# Reading a Minibinder Interface on a YlbF Family Regulator

A phenylalanine perched in a loop is the landmark of this site on the target, a bacterial YlbF family regulator. Nearby runs a helix rich in glutamates. The minibinder, 88 residues long, meets this surface with two helices.

Target sequence: MAMIELRKEVETAALAELNRANAKFPLFASTHEGYAVTLEEVEEAQEAMDNVKSSMGVLWNRVRGREIAPFLEKETSPTAIYNQAIDAACEMVQVAAMLLKYEMSQAAAGHQAMDNSGMETGKVG

Starting design: MSPERRKRRILYKFNTIGFEAAQLAAELRQDANPADKAEIKGLANEFYGLHMAVDEDEDLAEDALPRITKVLARLRVIERRVRRALGQ

In silico complex, binder last:
């Protein structure tokens, strides 16, 4: 499977998440707000990825034959880690969506400022 | 932050710390002195109990987070002692 096809699917998911966010909330009112919201999503994505990484460490002890608790075998099974990896991917899609929203918010603010100045676009007569 | 988002972030942190504690406990068991081996076993029982409780009721994770953090911190103290004994 070509990486190009996967990229398109992920981009589609990010656009879907952008649309859902915009249906619930206005565009960012400032670059400060856009940055803070996006950073929170980045921090969440990192926390989800940290979870994947730590559970892989437990799986490694199982691979090399070290004793682990039976309870943690379930929570760090390949199936459990697969689910954790999907969660981390979902968090990264949210990051992408918020960056698209940031750019959309900037474009709207720039357009509004030009309209308020009373300037017409592009002509010298 | 929404209550659901806050809970999800707490669960990520709780699970990460618990998995790190489990890995560290397993790594230290062989090299620790007898008193530290006994303490590692007690710490393992504690983080296993916290994991089981949170698995049954995720709302317990917020109260469990400081406890499992303390467990990991104690394991790291033991780690430093073990590494010193091994000349590392």
């Amino acid at each position: 499977m070509a990486m190009i096809e996967l990229r398109k699917e992920v981009e589609t998911a990010a656009l879907a998440e952008l649309n859902r966010a915009n249906a619930k909330f206005p565009l960012f009112a400032s670059t400060h707000e856009g940055y803070a919201v996006t950073l929170e999503e980045v921090e969440e994505a990192q926390e989800a990825m940290d979870n994947v990484k730590s559970s892989m460490g437990v799986l490694w002890n199982r691979v090399r034959g070290r004793e682990i608790a039976p309870f943690l075998e379930k929570e760090t099974s390949p199936t459990a880690i697969y689910n954790q990896a999907i969660d981390a991917a979902c968090e990264m899609v949210q990051v992408a969506a918020m960056l698209l929203k940031y750019e959309m918010s900037q474009a709207a603010a720039g357009h509004q400022a030009m309209d308020n100045s009373g300037m017409e676009t592009g002509k010298v007569g | 932050m929404s209550p659901e988002r806050r809970k999800r972030r707490i669960l990520y942190k709780f699970n990460t710390i618990g998995f790190e504690a489990a890995q560290l406990a397993a790594e230290l068991r062989q090299d620790a002195n007898p008193a530290d081996k006994a303490e590692i076993k007690g710490l393992a029982n504690e983080f296993y109990g916290l994991h089981m409780a949170v698995d049954e009721d995720e709302d317990l994770a917020e109260d469990a987070l400081p406890r499992i953090t303390k467990v990991l911190a104690r394991l790291r103290v033991i780690e430093r002692r073990v590494r010193r004994a091994l000349g590392q």

All structures here are computational estimates, as is every gain, loss or tie. Each design makes one swap in the binder and is compared with the current lead, initially the starting design.

## 1. Position 55

Consider D55->H. Does it raise, lower, or preserve predicted binding?

Result: Raises it. On binder helix 2, D55 sits close to the target's E75, another negative charge. Histidine rests against target F71 instead, and probably helps by removing the repulsion. Although binder R29 loses its salt bridge to target E67, this design becomes the current lead.

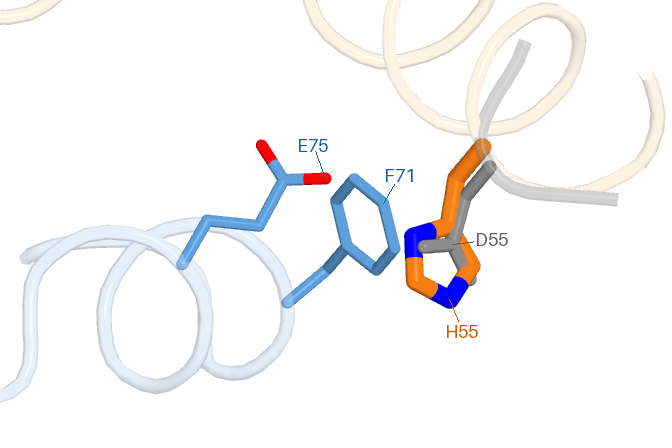
D55->H beside target F71 and E75, with the old side chain gray, the new one orange and target residues blue. The close-ups each come from a single predicted structure, whose polar contacts are dashed; the text counts only contacts that most of the models share.

## 2. Position 51

Good or bad for modelled binding: H51->I?

Result: Bad. H51, on helix 2, touches target F71 and L72 and hydrogen-bonds to E75. Isoleucine keeps only the F71 contact, and binder F47 loses touch with target L72. A purely nonpolar side chain seems insufficient, so H51 stays.

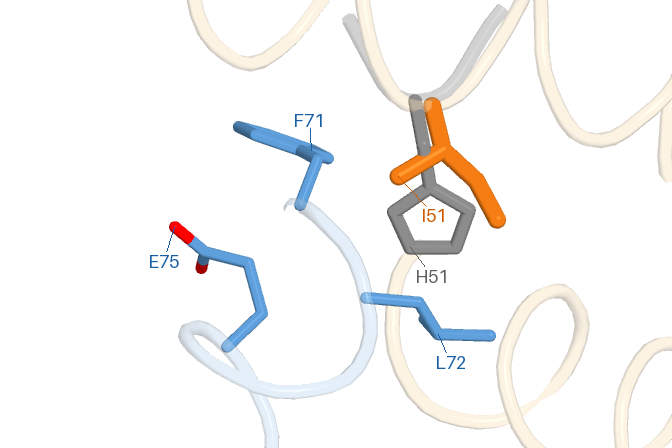
H51->I with target F71, L72 and E75.

## 3. Position 12

Would Y12->I help or hurt the predicted interaction?

Result: Hurt. From helix 1, Y12 lies against target E44, E47 and A48 and hydrogen-bonds to E91. Isoleucine has neither ring nor hydroxyl, which may be why the variant cannot be placed reliably. Tyrosine stays.

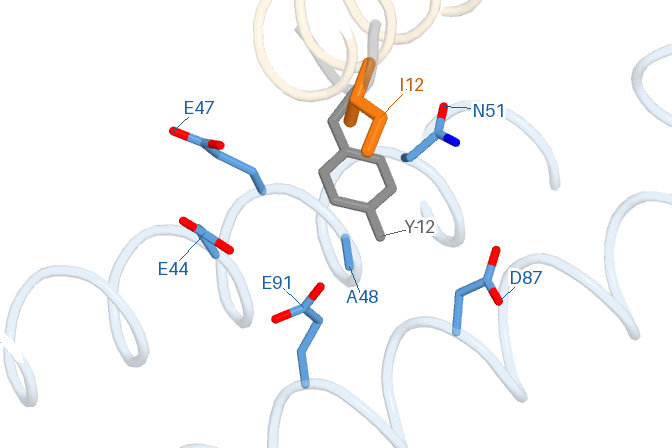
Y12->I among target E44, E47, A48 and E91.

## 4. Position 13

Consider K13->T. Does computed binding rise, fall, or hold?

Result: It falls sharply. K13, on helix 1, forms a salt bridge with target E47. Short, neutral threonine cannot replace that pairing, a likely cause of the drop, though its own contacts are uncertain. The lead keeps lysine.

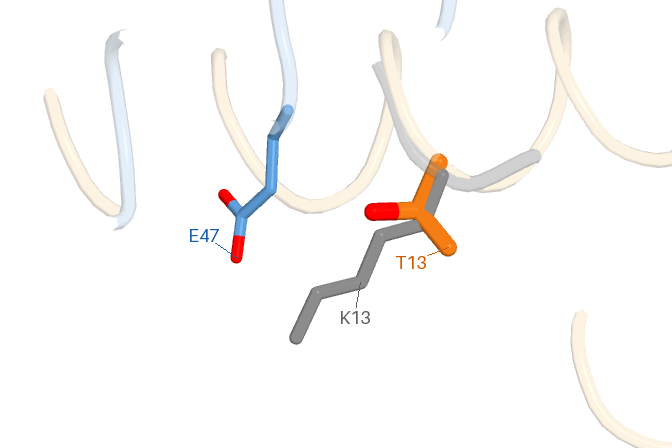
K13->T laid onto the earlier design's pose, near target E47.

## 5. Position 12

Good or bad for predicted binding: Y12->A?

Result: Very bad. No dependable binding arrangement emerges, and the swap is dropped. Like isoleucine, alanine lacks the hydroxyl that reaches target E91. It also gives up most of the bulk, which may explain the larger loss.

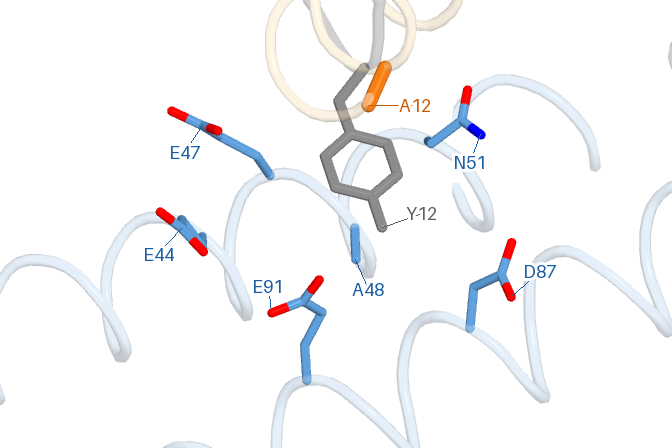
Y12->A among target E44, E47, A48 and E91.

## 6. Position 19

Would F19->H help or hurt the modelled interaction?

Result: Hurt. F19, on helix 1, nestles among target S54, S55, V58, L72, E75 and T76. With histidine, the binder's placement becomes doubtful. A smaller, more polar ring probably suits this pocket less well, so F19 remains.

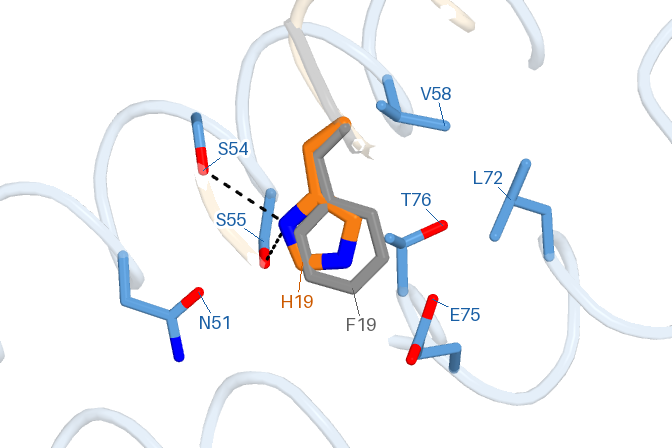
F19->H with target S54, S55, V58, L72, E75 and T76.

## 7. Position 9

Consider R9->A. Does it raise, lower, or preserve expected binding?

Result: Lowers it greatly. R9 reaches from helix 1 to form salt bridges with target E43 and E47 while lying against E44. The variant has no trustworthy pose, plausibly because alanine offers these acids no countercharge. Arginine stays.

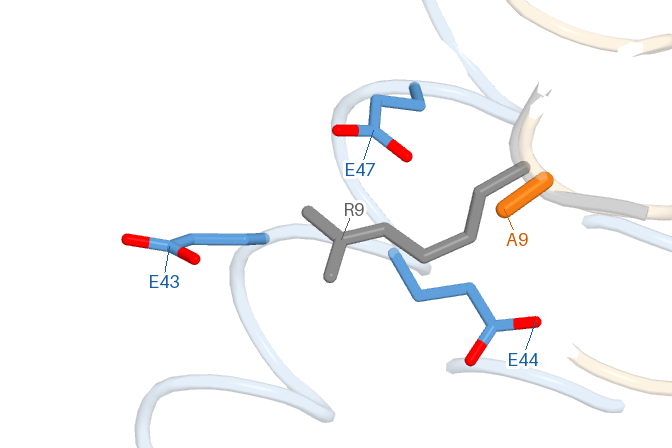
R9->A laid onto the earlier design's pose, near target E43, E44 and E47.

## 8. Position 23

Good or bad for computed binding: Q23->A?

Result: Very good. On helix 1, Q23 touches only target G57. Alanine keeps that contact, adds target V58, and hydrogen-bonds through its backbone to target N61. The smaller side chain may let the helices sit closer. This design becomes the current lead.

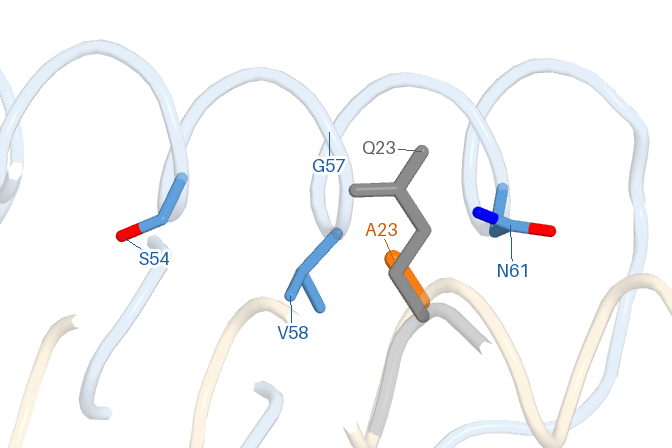
Q23->A facing target S54, G57, V58 and N61.

## 9. Position 8

Would R8->H help or hurt the predicted interaction?

Result: Hurt, badly. R8, on helix 1, makes salt bridges to target E44 and E91. Histidine is shorter and mostly uncharged, so it probably cannot serve both, although its placement is unresolved. The lead keeps R8.

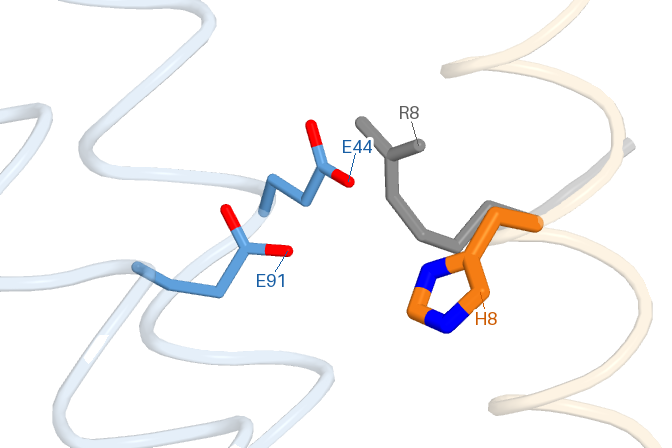
R8->H laid onto the earlier design's pose, near target E44 and E91.

## 10. Position 9

Consider R9->T. Does modelled binding rise, fall, or hold?

Result: It falls steeply. Threonine hydrogen-bonds to target E44, but the bridges to target E43 and E47 vanish, as does binder K13's bridge. New contacts from binder Y12, A26 and H55 apparently cannot repay the lost charge pairing. R9 stays.

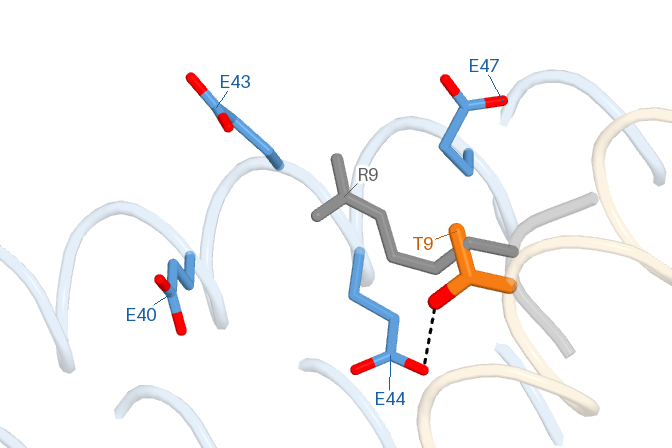
R9->T with target E40, E43, E44 and E47.

## 11. Position 55

Good or bad for predicted binding: H55->E?

Result: Very bad. Glutamate gives up the contact with target F71 and returns a negative charge beside target E75, presumably restoring the repulsion. Binder F47 and Y48 also lose target L72. Histidine is retained.

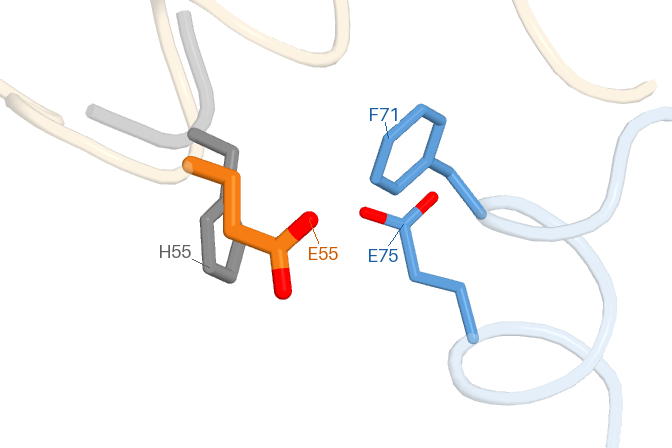
H55->E beside target F71 and E75.

## 12. Position 19

Would F19->S help or hurt the computed interaction?

Result: Hurt, severely. In the current lead, F19 contacts target S54, S55, L72, E75 and T76. Small, polar serine would likely leave that pocket empty, and no convincing pose appears. Phenylalanine stays.

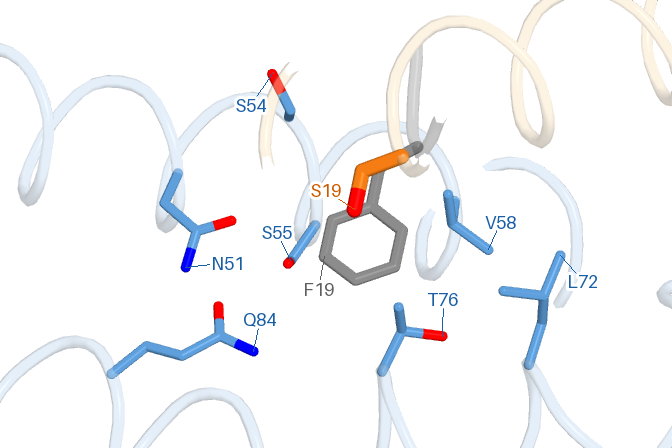
F19->S with target S54, S55, V58, L72 and T76.

## 13. Position 55

Consider H55->R. Does it raise, lower, or preserve predicted binding?

Result: Roughly preserves it. Arginine still touches target F71 and adds a salt bridge to E75, while binder R5 loses its bridge to target E40. Avoiding a negative charge here seems to matter more than supplying a positive one. The lead keeps H55.

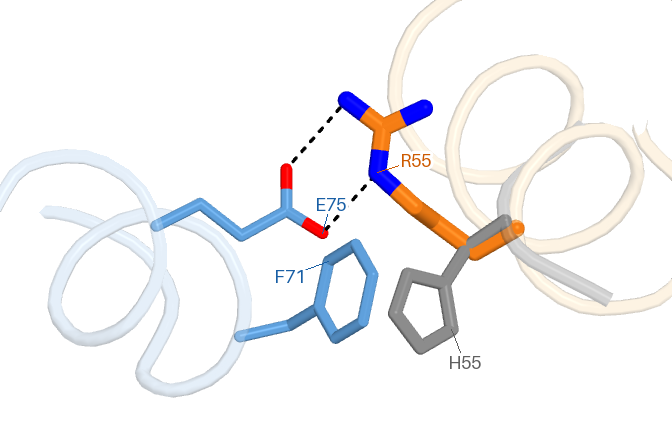
H55->R beside target F71 and E75.

## 14. Position 27

Good or bad for modelled binding: E27->L?

Result: Very bad. Both side chains only graze target N61 and R66 from helix 1. Elsewhere, binder T16 loses a hydrogen bond to target N51, but the contacts do not explain so large a drop. E27 stays.

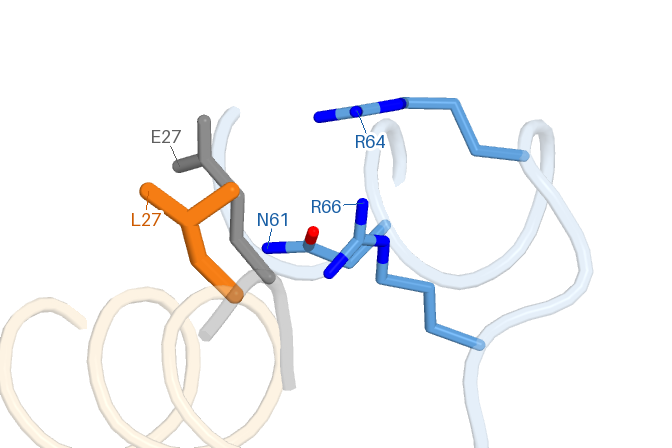
E27->L near target N61, R64 and R66.

## 15. Position 26

Would A26->N help or hurt the predicted interaction?

Result: Hurt. A26, on helix 1, touches target N61. Asparagine keeps this and adds hydrogen bonds to target R66 and the E67 backbone, while binder E27 gains salt bridges to target R64 and R66. However, binder H51 loses its hydrogen bond to target E75, which may outweigh those additions. Alanine remains.

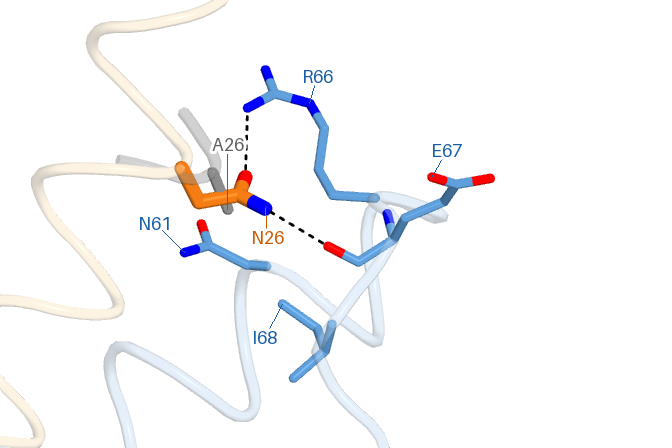
A26->N with target N61, R66, E67 and I68.

## 16. Position 15

Consider N15->K. Does computed binding rise, fall, or hold?

Result: It rises. N15, on helix 1, merely brushes target N51 and S54. Lysine does likewise and also approaches target E75. No firm contact explains the gain, though attraction to the acidic surface is plausible. This design becomes the current lead.

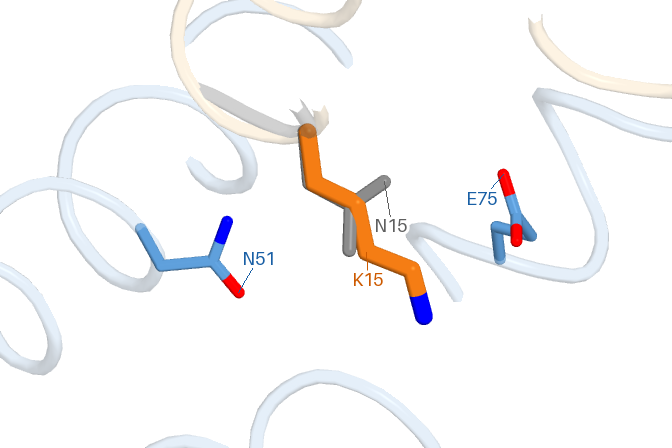
N15->K near target N51 and E75.

## 17. Position 48

Good or bad for predicted binding: Y48->D?

Result: Good. From helix 2, Y48 leans on target A69, F71 and L72. Aspartate keeps these, adds target P70, and hydrogen-bonds to the backbone of F71 and L72. They lie at the start of a target helix, where free amide groups likely welcome a carboxylate. Binder Y12 and F19 also gain contact with target N51, and binder A22 with target L72, while binder A23 leaves target G57. The swap is kept.

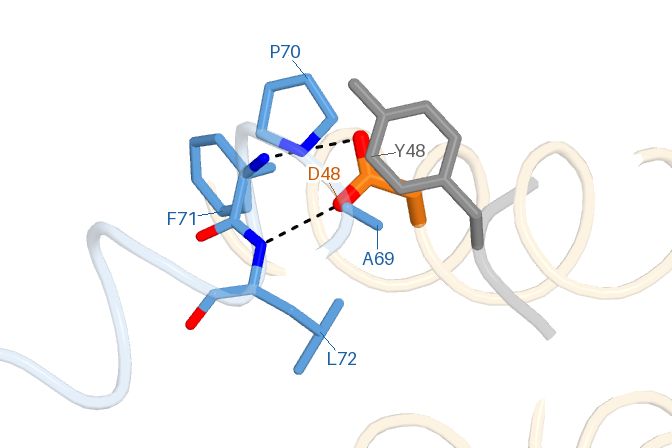
Y48->D against target A69, P70, F71 and L72.

## The resulting design

The best design overall carries N15->K + Q23->A + Y48->D + D55->H. It ranks far above the start in predicted binding, and its interface is modelled with confidence.

Final sequence: MSPERRKRRILYKFKTIGFEAAALAAELRQDANPADKAEIKGLANEFDGLHMAVHEDEDLAEDALPRITKVLARLRVIERRVRRALGQ

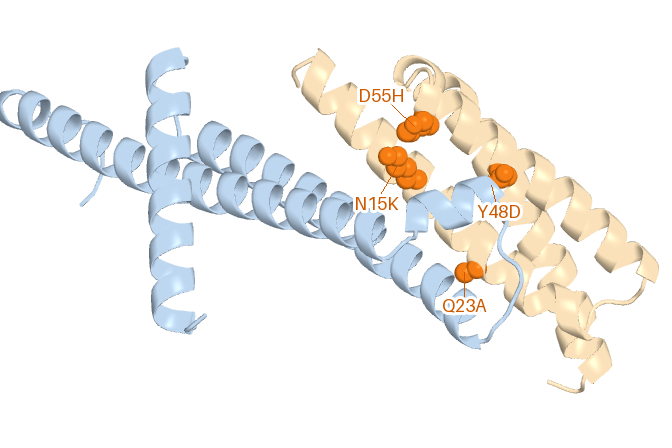
The final complex, with the target pale blue, the binder pale orange and side chains that differ from the start as orange spheres.

## What this target wants

The predictions favor long, positive side chains at binder positions 8, 9 and 13, facing target E43, E44, E47 and E91. Binder R5 joins this network, though it goes untested. They also favor large aromatics on helix 1: tyrosine at 12 to pack and bond with target E91, and phenylalanine at 19 to fill the pocket by target S54 and L72. Farther along, alanine does better than the amides tried at 23 and 26. Lysine at 15 and glutamate at 27 are preferred despite scant contact.

On helix 2, the favored residues gather around the target's landmark F71: aspartate at 48 for its backbone, histidine at 51 to pack and bond with target E75, and histidine or arginine at 55.

The predictions argue against an acid at binder position 55, smaller replacements for the aromatics at 12 and 19, and short, neutral residues at 8, 9 or 13.